The target is a DUF1428 domain-containing protein from Nitrosocosmicus.

Target sequence: MGLTMGKMILMDTAENDRREEGNYVEFVLYRIPKKNHEPMLQTVRRIIDIVAKEDVRFDCFGLIGSEDLPGFTNITKTMSANPGDEEIWINMVSYKGRQHRDEIVAKISNDKESQEIYGKLMSLITPGSGLTNGEFMRLNA

Starting minibinder, 66 residues: SELSAEEALLMYKIPKFFMEFGVQNEEDLEEAVDELLEIAEEEGIDPEKVRRIARRAYDIYMAGAQ

This is the structural model for those sequences.
């Protein structure tokens, strides 16, 4: 982990949210068994419906190909995916800012339906495959 | 049983660690918690709180899925 979760919560305030007005984005990369493709789509749709009410955008992407490029590490190697039996997915969750993320997390962590859906999502992922690479701000280019 | 803001964020982040660690059972949970407690000690986070929330996250998100 490397960062203290308690310090991050205490550092966030309403004033900080105004200073971070760009989209705040979290990525989660993971492997799923191919057989779990449809159950995961159904689970993700439920998540999308729930968080859309809170102005949170949830996008989901599946890897369809990759090539070895000089100077780059191939994502299939990084993820150790079995191409015959597994898929690599990316979930991208966009919040208005860090304070918005914290407010929504507080709601969903205290909501029984949300807990059930998140547990379902985790049950469909290949154990040990989850990778969170941190937090991003959407750049306007 | 309502979580504080800090506890809610722990409830959110700890399952991501479990997913990366590969927690599937009680033995895995014990090993994962040991790592979390080392981090908590180094970063000055209350280890009792971390242990309690990690157990709760496991019971809610992981055990019911098995």
């Amino acid at each position: 982990m490397g960062l203290t979760m308690g310090k991050m919560i205490l550092m966030d305030t309403a004033e900080n949210d105004r200073r971070e007005e760009g989209n705040y984005v979290e990525f989660v990369l993971y492997r799923i068994p191919k057989k779990n493709h449809e159950p995961m789509l159904q689970t993700v749709r439920r998540i999308i419906d729930i968080v859309a009410k809170e102005d949170v955008r949830f996008d989901c992407f599946g890897l369809i190909g990759s090539e070895d490029l000089p100077g780059f590490t191939n994502i299939t190697k990084t993820m150790s995916a079995n191409p015959g039996d597994e898929e690599i997915w990316i979930n991208m969750v966009s919040y208005k800012g860090r304070q918005h993320r914290d407010e929504i997390v507080a709601k969903i962590s205290n909501d029984k339906e949300s807990q059930e859906i998140y547990g379902k999502l985790m049950s469909l992922i290949t154990p040990g495959s989850g990778l969170t690479n941190g937090e991003f701000m959407r750049l306007n280019a | 049983s309502e979580l504080s803001a800090e506890e809610a964020l722990l409830m959110y982040k700890i399952p991501k660690f479990f997913m990366e660690f590969g927690v599937q059972n009680e033995e895995d949970l014990e090993e994962a918690v040991d790592e979390l407690l080392e981090i908590a000690e180094e970063e000055g986070i209350d280890p009792e709180k971390v242990r309690r929330i990690a157990r709760r996250a496991y019971d809610i998100y992981m055990a019911g899925a098995q």

All structures and effects on binding here are computed predictions, and none has been tested in the lab.

## L10V in the first helix

Consider the L10V mutant: does predicted binding drop? Yes, it drops sharply. The binder's L10 has no steady contact with the target, yet with valine there the complex cannot be modeled reliably. Contacts don't explain this, though leucine may help support the binder's own fold. The starting design remains the parent sequence, the best so far and the base for the next edit.

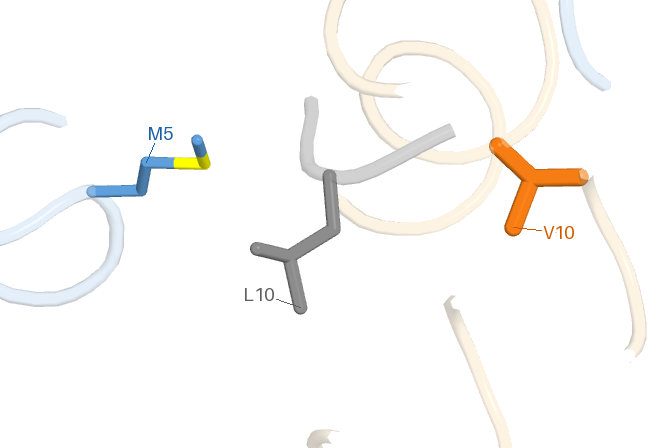
L10V near target M5, overlaid on the parent's pose, with the old side chain gray, the new one orange and target residues blue. Here and below, any dashes link polar atoms that lie close in one sampled model; a bond that most other predictions lack is treated as absent in the text.

## Y12V in the first helix

Is the Y12V mutant worth pursuing? No, it is predicted to bind far worse. The binder's Y12 hydrogen-bonds to target E26 and Y95 and rests against E26 and V105. Valine's side chain cannot form hydrogen bonds, but the mutant has no dependable bound structure to show whether that is the cause.

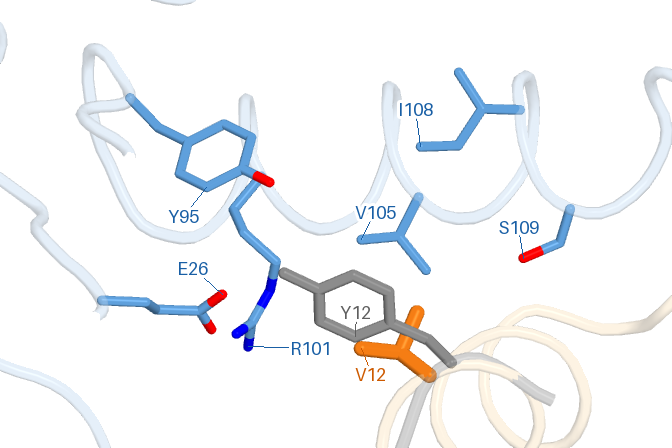
Y12V among target E26, Y95, R101 and V105.

## A5R in the first helix

Is A5R predicted to improve on the parent sequence? Yes, it is an improvement. Alanine makes no lasting target contact here, while the long, positive arginine reaches target D102 and forms a salt bridge, a likely source of the gain. Farther along the helix, binder M19 adds a backbone-to-backbone hydrogen bond with target G130. A5R is carried forward.

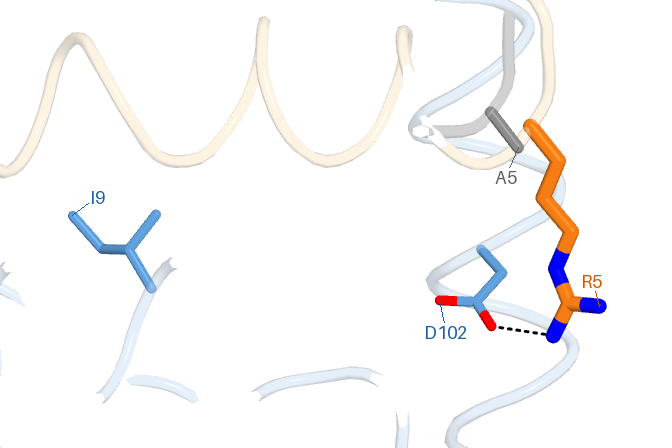
A5R with target I9 and D102.

## I14W in the first helix

Quick question: does I14W make the binder bind better? No, predicted binding is much worse. The binder's I14 has no steady partner on the target, and with tryptophan no convincing complex emerges. There is no lost contact to blame at this position, but the large ring may crowd the binder's own helices.

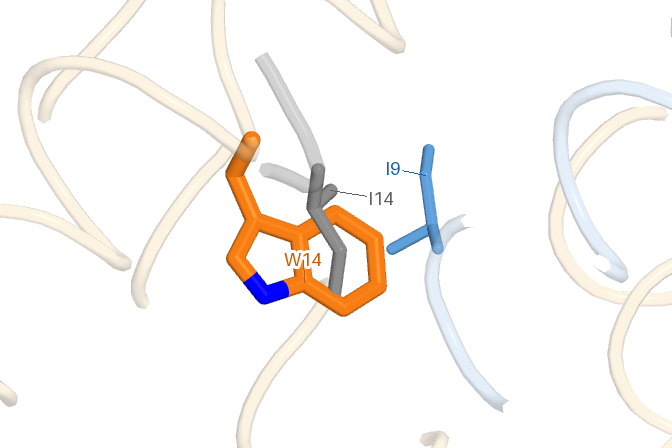
I14W near target I9, overlaid on the parent's pose.

## I39W in the second helix

Does I39W reduce the binder's predicted affinity? Yes, it reduces it greatly. The binder's I39 sits against G6, K7 and L10 near the target's N-terminus. With tryptophan, the binder's placement becomes uncertain, perhaps because a rigid double ring needs more room than this spot offers.

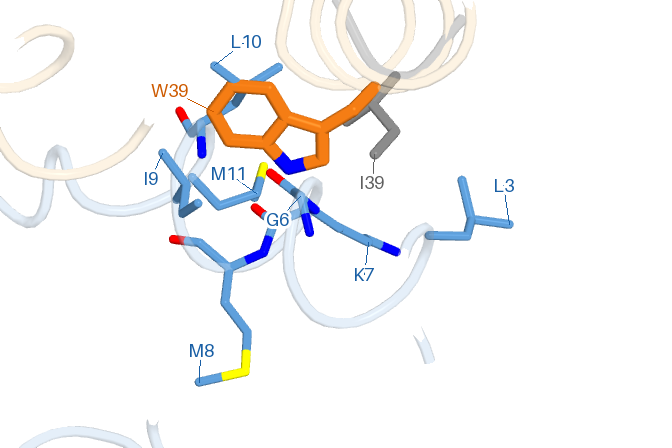
I39W on the parent's pose, with target residues including G6, K7 and L10.

## M11S in the first helix

Take the M11S mutant: does modeled binding fall? Yes, it falls a long way. The binder's M11 only grazes target S109, but the serine mutant has no well-defined place on the target. So light a contact hardly explains the loss. Methionine may provide nonpolar packing and helix stability that a small, polar serine cannot.

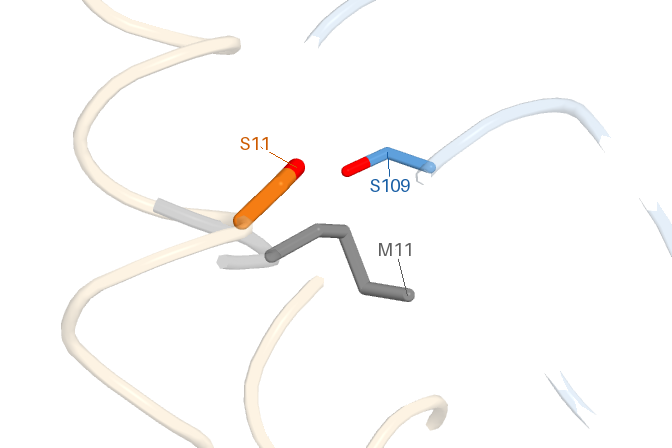
M11S beside target S109, overlaid on the parent's pose.

## I39M in the second helix

Is the I39M mutant worth pursuing? Not for binding, which is predicted to be about the same. Methionine lies against target G6, K7 and L10, just as isoleucine does. Set beside I39W, this suggests the position accepts a flexible nonpolar chain of similar size but not much extra bulk. The parent sequence keeps I39.

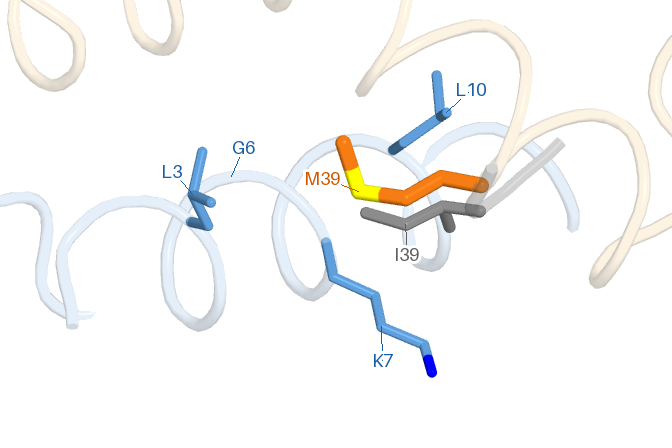
I39M with target L3, G6, K7 and L10.

## A8V in the first helix

Is A8V expected to be an advance on the parent sequence? No, it is a big step backward. The binder's A8 tucks against target A106, and its backbone hydrogen-bonds to target S109. The valine mutant yields no trustworthy complex. The two helices approach closely here, so two extra methyl groups could be enough to push them apart.

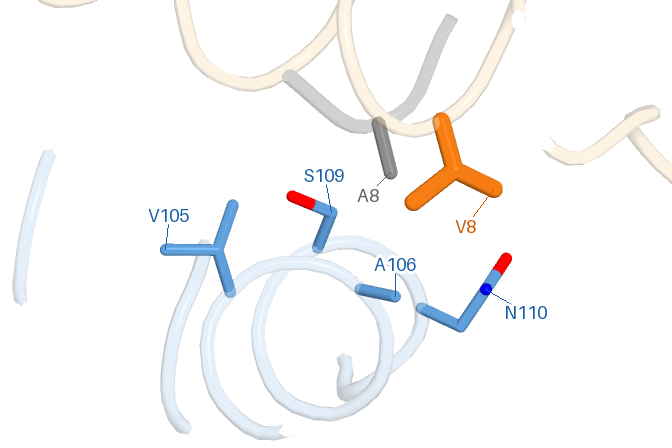
A8V facing target V105, A106, S109 and N110.

## L3Q with A65L

Do L3Q and A65L together make the binder bind better? No, it is predicted to bind much worse. In the binder's opening loop, L3 touches target S109 and N110 and makes a backbone hydrogen bond to N110. In the third helix, A65 meets target S123.

One edit makes a nonpolar contact polar and the other enlarges a small one, and together they leave the bound arrangement unresolved. Either or both could be responsible.

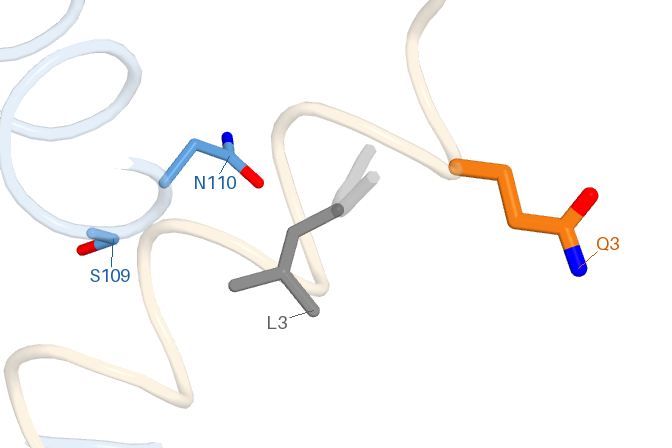
L3Q beside target S109 and N110, overlaid on the parent's pose.

## Y61P in the third helix

Does Y61P lower the computed affinity? Yes, by a wide margin. The binder's Y61 lies across Q115, Y118 and G119 on a target helix, and the proline mutant cannot be placed with any certainty. Proline removes the broad ring and lacks the backbone NH used in helical hydrogen bonding, so it probably costs both contact surface and local structure.

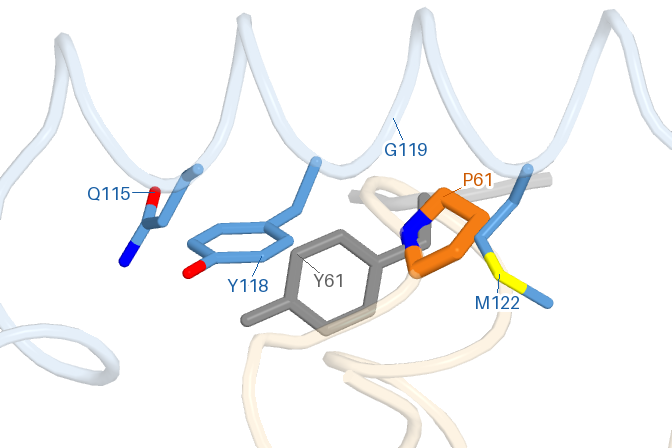
Y61P with target Q115, Y118, G119 and M122.

## M19Y in the first helix

Judge the M19Y mutant: does predicted binding drop? Yes, steeply. The binder's M19 nestles among target M122, I125 and G130, while its backbone hydrogen-bonds to the backbone of target G128, S129 and G130. Tyrosine gives no reliable bound model. Its stiff ring may not fit where methionine can bend, and a poor fit could also disturb the backbone pairing.

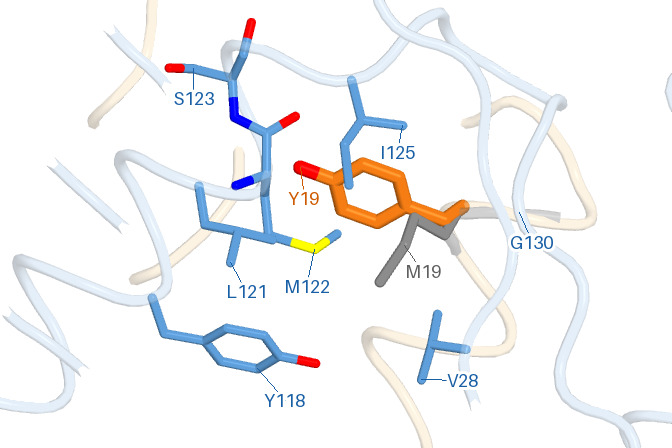
M19Y on the parent's pose, with target residues including V28, M122, I125 and G130.

## L10W with G22V

Is the mutant combining L10W and G22V worth following up? No, its predicted binding is far weaker. Binder L10 only brushes the target's own L10, and binder G22, in a loop, lightly touches target P127 and G128. With both edits, no clear binding mode is found. Tryptophan may crowd its neighbors, or valine may resist a turn that glycine allows, but the two effects can't be separated.

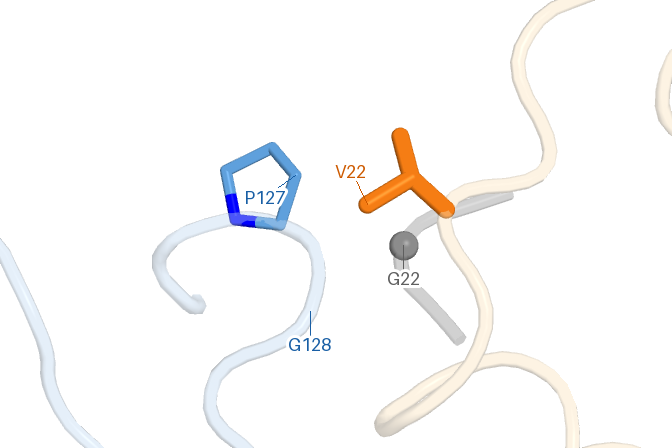
G22V next to target P127 and G128.

## E2K with E20S

Are E2K and E20S together predicted to beat the parent sequence? Yes, they improve on it. In the opening loop, E2 rests on target N110, which K2 only skims. In the first helix, E20 touches target M5, whereas S20 touches target M1 and hydrogen-bonds to the backbone of G130. Elsewhere, binder A8 picks up target V105, and binder K13 settles against target L10 and hydrogen-bonds to its backbone.

A short hydroxyl side chain plausibly suits the target's loop, though the pair also makes the binder less negative, and neither edit can take sole credit. Both join A5R in the parent sequence.

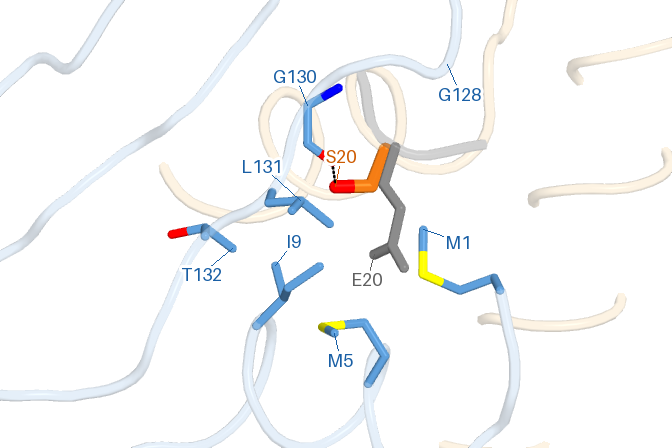
E20S with target residues including M1, M5 and G130.

## Y12N in the first helix

Does Y12N reduce the expected affinity? Yes, it reduces it a great deal. Asparagine keeps the hydrogen bond to target E26 and the contact with V105, but loses tyrosine's bond to Y95 and its packing against E26.

The interface shifts elsewhere too. Binder L3 lets go of target S109 and N110, while binder K13, K16 and R56 gain contacts with target E135, T132 and N110, respectively. The loss may reflect this wider rearrangement as much as the local change.

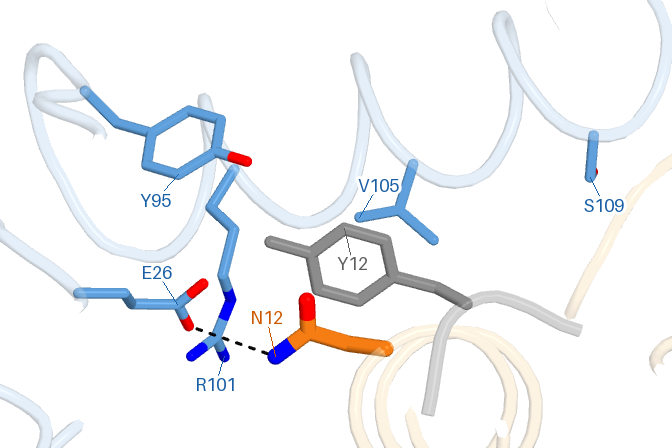
Y12N among target E26, Y95, R101, V105 and S109.

## F21V in the first helix

Quick question: does F21V strengthen binding? No, predicted binding stays about the same. The binder's F21 leans on target M1, while valine just grazes target G128. Binder F17 and S20 lose their contacts with M1 as well, which suggests that the very tip of the target chain contributes little. The parent sequence keeps F21.

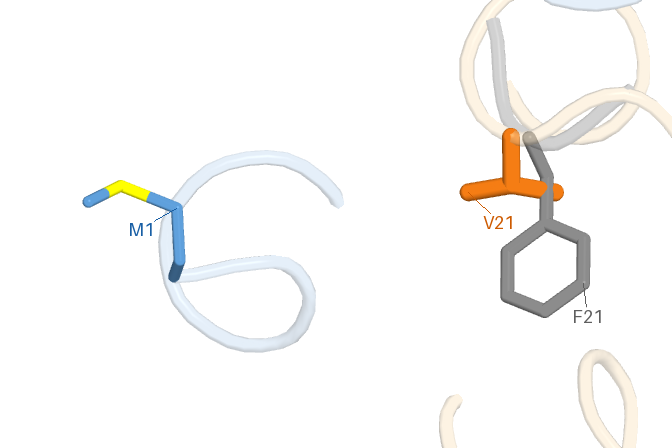
F21V with target M1.

## K13D in the first helix

Does K13D weaken the modeled affinity? Yes, it weakens it severely. The binder's K13 forms a salt bridge with target D12, lies against target L10 and hydrogen-bonds to its backbone, although it also sits near the positive R101. Aspartate reverses the charge pairing, bridging to R101 while facing the negative D12, and gives up the L10 contacts.

Nearby, binder Y12 gains contacts with target Y118 and stops packing against E26, and binder L3 no longer leans on target N110. The edit seems to trade one repulsion for another while sacrificing lysine's reach.

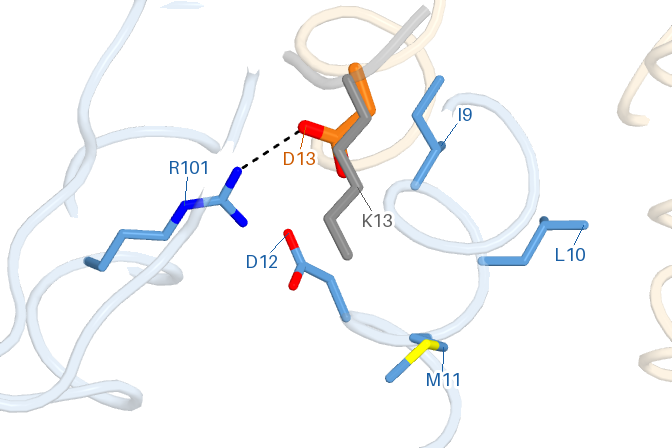
K13D with target residues including L10, D12 and R101.

## M11Y in the first helix

Now weigh M11Y: does computed binding drop? Yes, it drops heavily. Methionine's faint contact with target S109 gives way to a complex too uncertain to interpret. Since both a smaller serine and a bulkier tyrosine fare badly, the position may depend on methionine's particular size and flexibility, though the contacts alone don't show why.

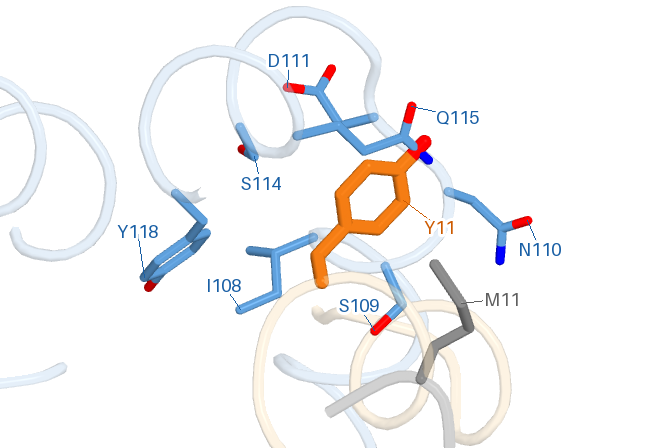
M11Y on the parent's pose, with target residues including I108, S109, Q115 and Y118.

## P15F in the first helix

Is the P15F mutant worth pursuing? Yes, it is predicted to bind better. In the parent sequence, P15 touches target M122, while phenylalanine reaches both M122 and Y118. The ring likely covers this nonpolar patch more fully, and removing a proline may also steady the binder's helix.

Binder K2, L9 and M19 gain contacts with target N110, V105 and V28, respectively, while binder L3 and A8 give up some packing. P15F joins the parent sequence.

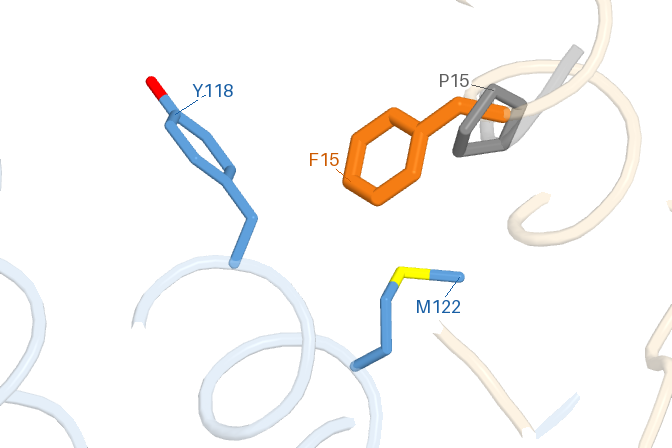
P15F against target Y118 and M122.

## Y12D in the first helix

Is Y12D predicted to be an improvement on the parent sequence? No, the two are roughly equal. Aspartate keeps the contact with target V105 but loses both the hydrogen bond and the packing with E26. The contacts don't explain why this is tolerated when valine and asparagine are so costly. F15 may make position 12 less important, but no mutant tests that directly. Y12 stays.

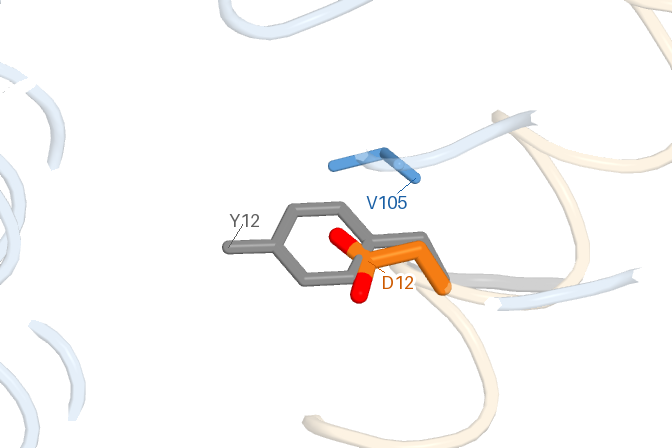
Y12D beside target V105, with the parent binder overlaid on the mutant's pose.

## What this target wants

The best design carries E2K, A5R, P15F and E20S. It is predicted to bind far better than the starting design, and its interface is modeled with confidence.

Final sequence: SKLSREEALLMYKIFKFFMSFGVQNEEDLEEAVDELLEIAEEEGIDPEKVRRIARRAYDIYMAGAQ

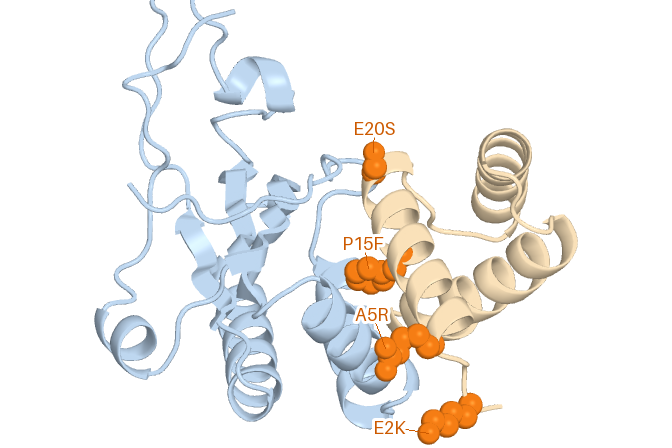
The final complex, with the target pale blue, the binder pale orange and the side chains of E2K, A5R, P15F and E20S as orange spheres.

The predictions favor a first helix that brings nonpolar side chains to the target's patch around M122. An aromatic F15 covers target Y118 and M122, and a flexible M19 fits among target V28, M122 and I125 while pairing its backbone with the loop from G128 to G130. From the third helix, binder I60, Y61, M62 and A65 extend the contact over target Q115, Y118, M122 and S123.

Around that patch, the predictions favor polar and positive side chains. Binder K16 forms a salt bridge with target E26, and R5 faces an acidic stretch, bridging to target D102 when introduced and resting on E103 in the final model. Binder S20 hydrogen-bonds to the backbone of target G130, though its benefit is seen only together with K2. Binder Y12 meets target E26 and V105, but what that position needs appears to depend on the surrounding sequence.

The predictions also favor keeping a small alanine at binder position 8, methionine at 11, lysine over aspartate at 13 and a medium-sized nonpolar chain at 39. They argue against tryptophan at 14 or 39, tyrosine at 11 or 19, and proline at 61. Even binder L10 and I14, which make little or no contact with the target, look safest left as they are.